Biochemist: The target is copper resistance protein C from Alteromonadales, and the binder is an antibody Fv.

Target: MKTLIKFLTVISIAFSSAAFAHVHLEKSVPADNAMLMKAPEKLALAFSKEVRVVKITLKNKNGEKIKFGFKPTKEASTEFTWKLPKLTPANYVVDVTFLGKDGHKMKKSFGFMVH

Starting design: VH: QVQLVQSGAEVKKPGSSVKVSCKASGGTFSSYAIGWVRQAPGQGLEWVGSVLPASGTANYARKFQGRVTITADKSSNIAYMELTSLRFEDTAVYYCARISVIDVGDIYVIDNGEIKVWGQGTTVTVSS VL: QSALTQPPSASGSPGQSVTISCTGTYNDVGDLDDVSWYQQHAGKVPKLMIFEDDERPSGVPDRFSGSKSGNTASLTVSGLQAEDEADYYCSSYNDKLRALVFGGGTKLTVL

Predicted complex (target, then binder):
Amino acid sequence: MKTLIKFLTVISIAFSSAAFAHVHLEKSVPADNAMLMKAPEKLALAFSKEVRVVKITLKNKNGEKIKFGFKPTKEASTEFTWKLPKLTPANYVVDVTFLGKDGHKMKKSFGFMVH
Amino acid sequence: QVQLVQSGAEVKKPGSSVKVSCKASGGTFSSYAIGWVRQAPGQGLEWVGSVLPASGTANYARKFQGRVTITADKSSNIAYMELTSLRFEDTAVYYCARISVIDVGDIYVIDNGEIKVWGQGTTVTVSS
Amino acid sequence: QSALTQPPSASGSPGQSVTISCTGTYNDVGDLDDVSWYQQHAGKVPKLMIFEDDERPSGVPDRFSGSKSGNTASLTVSGLQAEDEADYYCSSYNDKLRALVFGGGTKLTVL
Repeated sequence: MKTLIKFLTVISIAFSSAAFAHVHLEKSVPADNAMLMKAPEKLALAFSKEVRVVKITLKNKNGEKIKFGFKPTKEASTEFTWKLPKLTPANYVVDVTFLGKDGHKMKKSFGFMVH
Repeated sequence: QVQLVQSGAEVKKPGSSVKVSCKASGGTFSSYAIGWVRQAPGQGLEWVGSVLPASGTANYARKFQGRVTITADKSSNIAYMELTSLRFEDTAVYYCARISVIDVGDIYVIDNGEIKVWGQGTTVTVSS
Repeated sequence: QSALTQPPSASGSPGQSVTISCTGTYNDVGDLDDVSWYQQHAGKVPKLMIFEDDERPSGVPDRFSGSKSGNTASLTVSGLQAEDEADYYCSSYNDKLRALVFGGGTKLTVL
């Protein structure tokens, strides 16, 4: 009997599900859960694949929205930067909405504190 | 103040089709998606699908895929939902709905799907 | 295929508080996205009461409040009044399905 390669059926395994499924936020500045002694001057995001960032909401813990000149991006990129206004000492939450290449909408939140 | 005004009640036989209209008055379809939600007697709310009038792009709940077509006519501000191969369980009130979108310059994207404005509902009865 | 579970009924006496839950299932791994709540009186069109988990539209009394923790959203009605007797639905937009999902509804009775 030829025990030829039962492993051929195994080859297609987890391979496609891991590579296919996910665009995610890899880094932020400020970093998630950062505790900053000085107000950050910028908001920067880096993604695992090219995306379009279509909405960002920056709030303090009281729900007050902070405007910073955000406009939805028309061109895809893996990296984005915006200037921030002077932030007062508080806890902040950033909510990001972004589109993958296929138009699939994704959301991510992170927070930081300014002392 | 935008209002959504729907076409009148329909009585249909099994196997036939129905086309419900939804007209926006006091505004235009730009900057919104038009969704369709149904409610069978004594039952909950059920999503049927939506259209983005600016692009004509439509998405349908899996349950209705292949039986429903949702369209919009920007020039008249009328959206349509057509459901084919009607069954007794399609008996319901059908609501159109205005859904907020994110304007990204060249396209519109449904954000959270909250429904701020509802049509008055159209009763569709499937009876032999 | 509803991904959102609500208790079928809830009740309270006038002046008390009632909380209605809305729990996402594990069909697709992930946290429940922004939740909306609708009130529907018998024979009437639904009305948006809460959106983005905890925001109230203009004209909705502040005795209606929303919250979310993990995969469970909650609608709390405080200072319960007779006119609060209605059906309540949660909803969330599922980006993977490109579809709005509703909970099964909760009939709130005011005793």

How does it sit?

Structural biologist: Every structure and binding effect here is computed, not measured. Numbering runs sequentially along each chain; binder residues carry HC (heavy chain) or LC (light chain), and the rest are the target's.

CDR-H3 lies across a lysine-rich face. HC Ile102, Val104 and Val109 together cover the target's Val54, Lys55, Pro72, Leu99 and Lys105. Salt bridges join HC Asp106 to Arg52, HC Asp111 to Lys55 and Lys107, LC Asp33 and Asp34 to Lys107, LC Glu55 to Lys59, and LC Asp95 to Lys105.

Biochemist: For the first round, is HC V109Y worth it?

Structural biologist: Probably not; binding is predicted to fall. HC Val109 rests against Leu99 and Lys105, and tyrosine may be too bulky there. That is tentative, since the variant has no reliable pose.

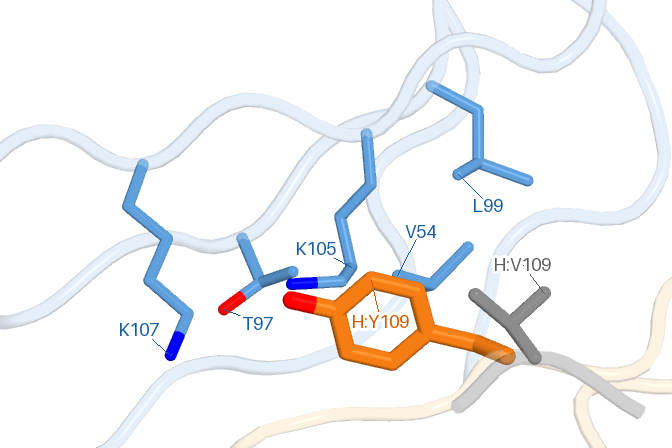
HC V109Y laid onto the earlier pose near Leu99 and Lys105, with old side chains gray, new ones orange and target residues blue. Each close-up shows one of several predicted models, with close polar atoms joined by dashes; the discussion ignores those that don't recur across predictions.

Biochemist: Does HC D106G gain or lose affinity?

Structural biologist: It gains predicted affinity and becomes the best design so far. The salt bridge to Arg52 goes, and glycine makes no lasting contact. However, HC Val104 and Ile107 now pack against Arg52, and HC Ile102 trades Lys55 for Pro72. Glycine's flexibility may let the loop settle better, outweighing even the links that HC Asp111 and Asn112 lose to Lys107.

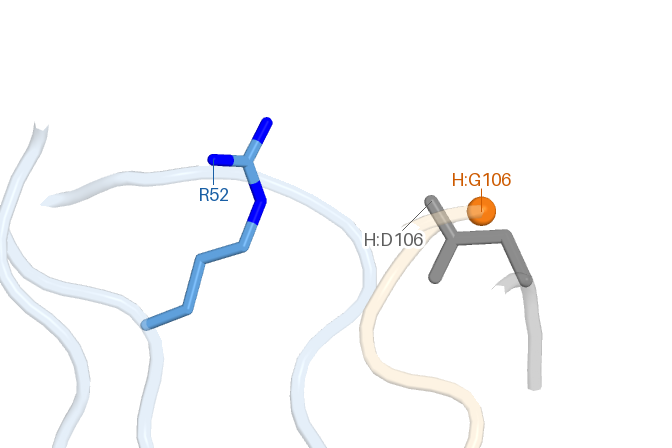
HC D106G beside the target's Arg52.

Biochemist: Keeping that, does LC D95P reduce affinity?

Structural biologist: Yes, predicted affinity drops sharply, with no trustworthy pose. LC Asp95 in CDR-L3 leans on Lys105 and pairs with its charge. Proline cannot form that salt bridge and may also distort the loop.

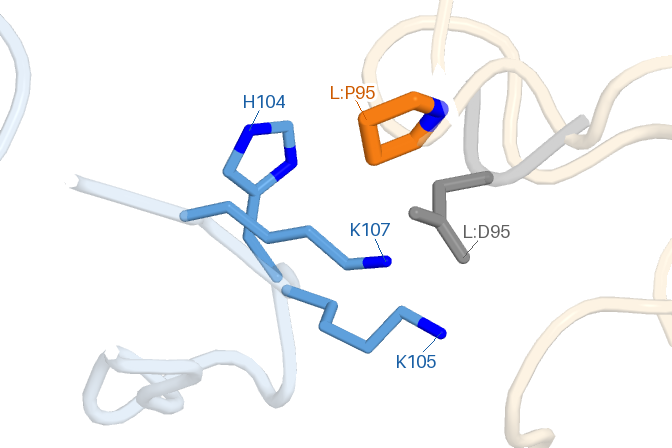
LC D95P near the target's His104, Lys105 and Lys107.

Biochemist: Is HC V109A/I110V likely to reinforce the interaction?

Structural biologist: No, the prediction has it badly undermined and the pose uncertain. In the best design so far, HC Val109 touches Leu99 and HC Ile110 makes a backbone hydrogen bond to Lys105. Alanine may cover Leu99 too poorly, though either replacement could be responsible.

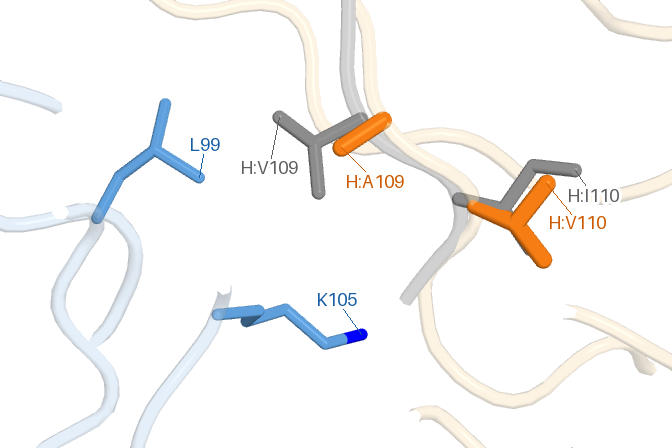
HC V109A/I110V laid onto the earlier pose beside Leu99 and Lys105.

Biochemist: Would HC V104L/LC D95Y be worthwhile?

Structural biologist: Probably not; a steep fall in binding is predicted, without a dependable pose. HC Val104 fits against Arg52 and Val54, where leucine might crowd, while tyrosine removes the charge facing Lys105. Their effects cannot be separated.

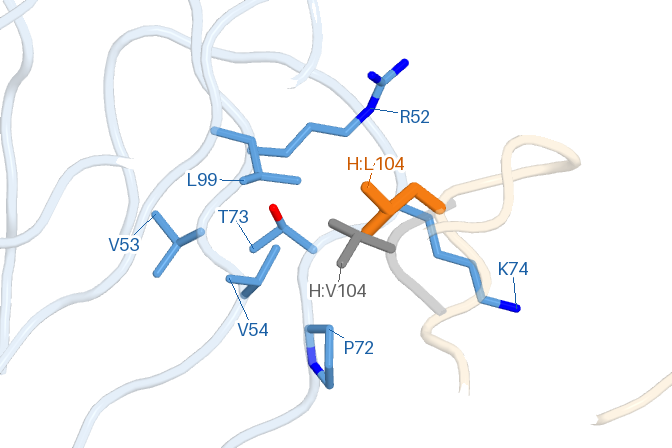
HC V104L among target residues including Arg52, Val54 and Pro72.

Biochemist: Which way does affinity move with HC V104E/N112S/LC D34G?

Structural biologist: It loses heavily in the prediction, and the placement is unclear. Glutamate puts a charge where valine meets the nonpolar Val54, and glycine removes LC Asp34's salt bridge, now with Lys55. Both seem costlier than changing HC Asn112, which only grazes Lys55.

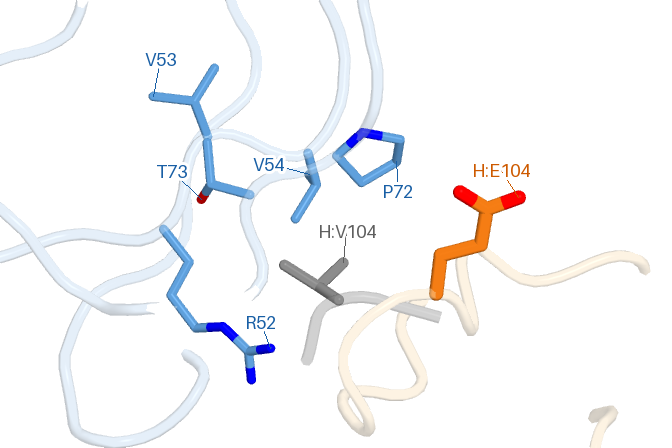
HC V104E near the target's Arg52, Val54 and Pro72.

Biochemist: Does HC I102T/LC D33R/E52R lower affinity?

Structural biologist: Yes, modelled affinity decreases. Threonine keeps isoleucine's contacts with Val54 and Pro72. But LC Arg33 puts a positive charge beside Lys107, where aspartate made a salt bridge, and LC Arg52 exchanges glutamate's bridges to Lys55 and Lys65 for a backbone hydrogen bond to Lys65. The charge reversals are the likelier cause.

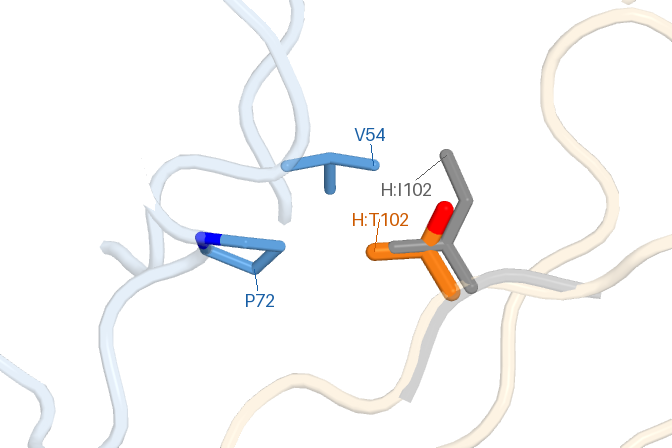
HC I102T beside the target's Val54 and Pro72.

Biochemist: Should HC I102V/LC Y93W strengthen the interaction?

Structural biologist: Yes, it is predicted to, making this the best design so far. The smaller valine still reaches Val54 and Pro72, and tryptophan, like tyrosine, only brushes Lys105. HC Asp111 gains a salt bridge to Lys105, while LC Asp95 stops packing against it. The new bridge may help, but neither replacement can be credited alone.

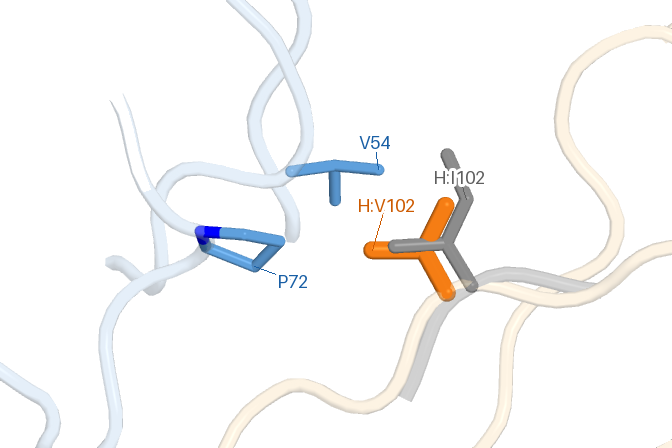
HC I102V with the target's Val54 and Pro72.

Biochemist: On that background, is HC T57K/N112G/LC R98F worth making?

Structural biologist: Probably, yes. A gain in binding is predicted, so all three carry forward. HC position 57 in CDR-H2 and LC position 98 in CDR-L3 make no persistent target contact before or after. Glycine gives up HC Asn112's hydrogen bond to Lys55; HC Asp111's backbone bond to Lys105 and LC Glu52's bridge to Lys65 also disappear. The contacts do not explain this gain.

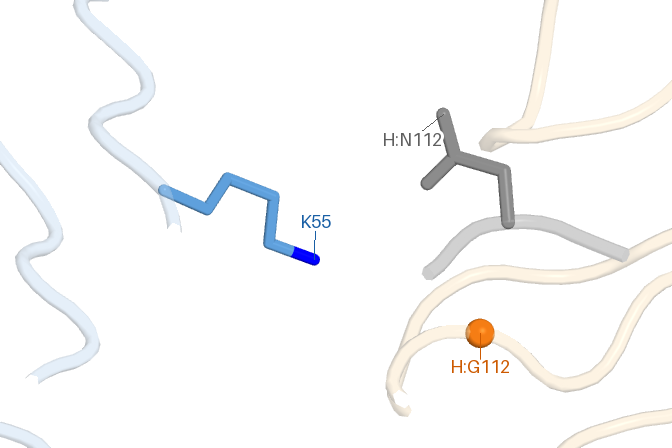
HC N112G beside the target's Lys55.

Biochemist: Is affinity gained or lost with HC D103E/D111S/LC D34L?

Structural biologist: Much is predicted to be lost, and no convincing pose emerges. HC Asp103 only skims Pro72, Thr73 and Lys74. However, HC Asp111 bridges Lys55 and Lys105, and LC Asp34 also pairs with Lys55. Serine and leucine strip Lys55 of both partners, a plausible cause.

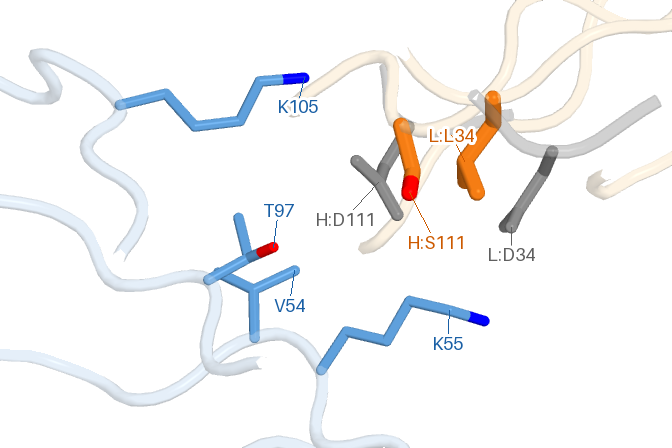
HC D111S/LC D34L near the target's Val54, Lys55, Thr97 and Lys105.

Biochemist: Does HC I107V/LC D34Y cut affinity?

Structural biologist: Yes, computed affinity falls a long way. HC residue 107 moves from Arg52 to Leu99, and tyrosine has only glancing contacts with Lys55, Thr57 and Lys107 in place of aspartate's bridge to Lys55. LC Asp95 also loses its bridge to Lys107. New bridges from LC Glu52 to Lys55 and HC Asp111 to Lys107 apparently fail to compensate.

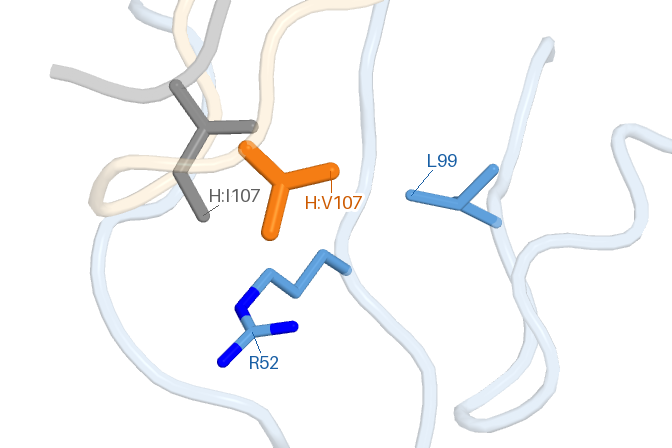
HC I107V near Arg52 and Leu99, with the old binder laid onto the new pose.

Biochemist: Is HC I110L/D111N/LC D54N likely to tighten the interaction?

Structural biologist: No, it is expected to weaken. Leucine preserves the backbone hydrogen bond to Lys105. HC Asn111 keeps only a hydrogen bond to Lys105 where aspartate bridged both Lys55 and Lys105, and LC Asn54 in CDR-L2 likewise turns a salt bridge to Lys65 into a hydrogen bond. Neutral amides seem poorer partners for these lysines.

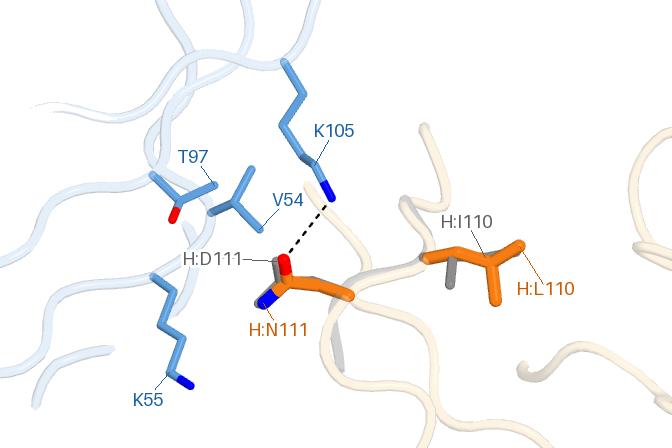
HC I110L/D111N near the target's Val54, Lys55, Thr97 and Lys105.

Biochemist: How about HC V104D/I107G, is that worth it?

Structural biologist: Probably not; predicted binding falls steeply and the pose is unresolved. HC Val104 packs against Arg52 and Val54, with a backbone hydrogen bond to Arg52, and HC Ile107 also rests on that arginine. Aspartate and glycine probably remove this nonpolar cover, however attractive an acid beside arginine looks.

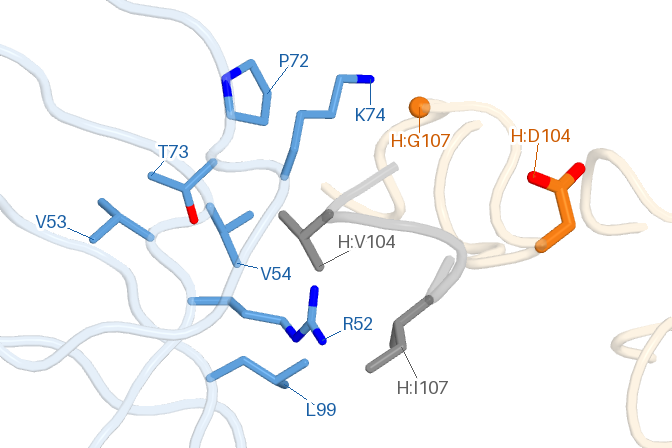
HC V104D/I107G laid onto the earlier pose near Arg52, Val54 and Leu99.

Biochemist: Does HC V104Q/I107Y/LC D33Y gain or lose affinity?

Structural biologist: It loses a great deal of predicted affinity, again with no secure pose. Larger, more polar side chains may fit poorly around Arg52 and Val54, and LC Tyr33 cannot keep aspartate's bridge to Lys107. Any of the three could contribute.

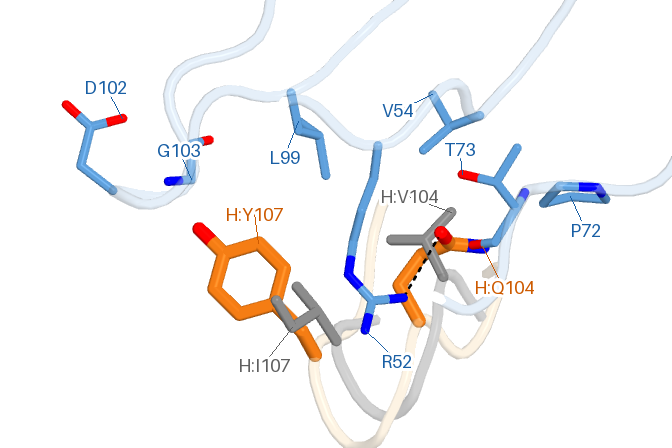
HC V104Q/I107Y among target residues including Arg52, Val54 and Leu99.

Biochemist: Does LC D95N reduce affinity?

Structural biologist: Yes, predicted affinity drops markedly and the binder shifts. Aspartate bridges Lys105 and Lys107, whereas asparagine merely rests against Lys105, despite new contacts elsewhere with Val54 and Lys65. This lone replacement barely changes size, so the charge seems to be what matters.

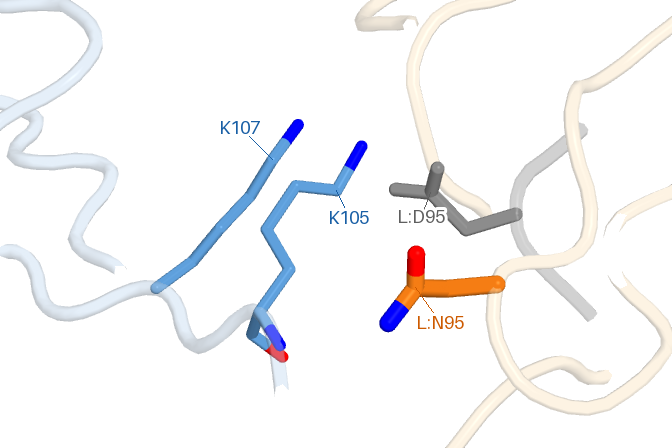
LC D95N beside the target's Lys105 and Lys107.

Biochemist: Which design is best overall?

Structural biologist: The one carrying HC T57K/I102V/D106G/N112G and LC Y93W/R98F. It is predicted to bind far better than the start, with a confidently modelled interface.

Final design: VH: QVQLVQSGAEVKKPGSSVKVSCKASGGTFSSYAIGWVRQAPGQGLEWVGSVLPASGKANYARKFQGRVTITADKSSNIAYMELTSLRFEDTAVYYCARISVVDVGGIYVIDGGEIKVWGQGTTVTVSS VL: QSALTQPPSASGSPGQSVTISCTGTYNDVGDLDDVSWYQQHAGKVPKLMIFEDDERPSGVPDRFSGSKSGNTASLTVSGLQAEDEADYYCSSWNDKLFALVFGGGTKLTVL

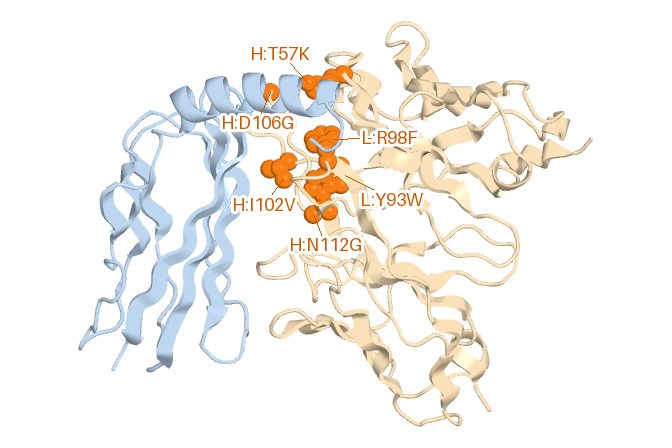
The final complex, with the target pale blue, the binder pale orange and side chains that differ from the start as orange spheres.

Biochemist: So what does this target want?

Structural biologist: The predictions favor compact nonpolar side chains on CDR-H3, flanked by acids. HC Val102 and Val104 cover the target's Val54 and Pro72 between them, HC Val104 and Ile107 pack against Arg52, and HC Val109 meets Leu99. Glycine is preferred to aspartate at HC 106.

Among the acids, the evidence is clearest for LC Asp95, facing Lys105 and Lys107. HC Asp111 pairs with Lys55 and Lys105, LC Asp34 with Lys55, LC Asp33 with Lys107, and LC Asp53, Asp54 and Glu55 with Lys59 or Lys65.

The predictions argue against neutralizing or reversing those charges, resizing HC Val109, or putting larger or polar residues at HC 104, although most of that evidence comes from combined replacements.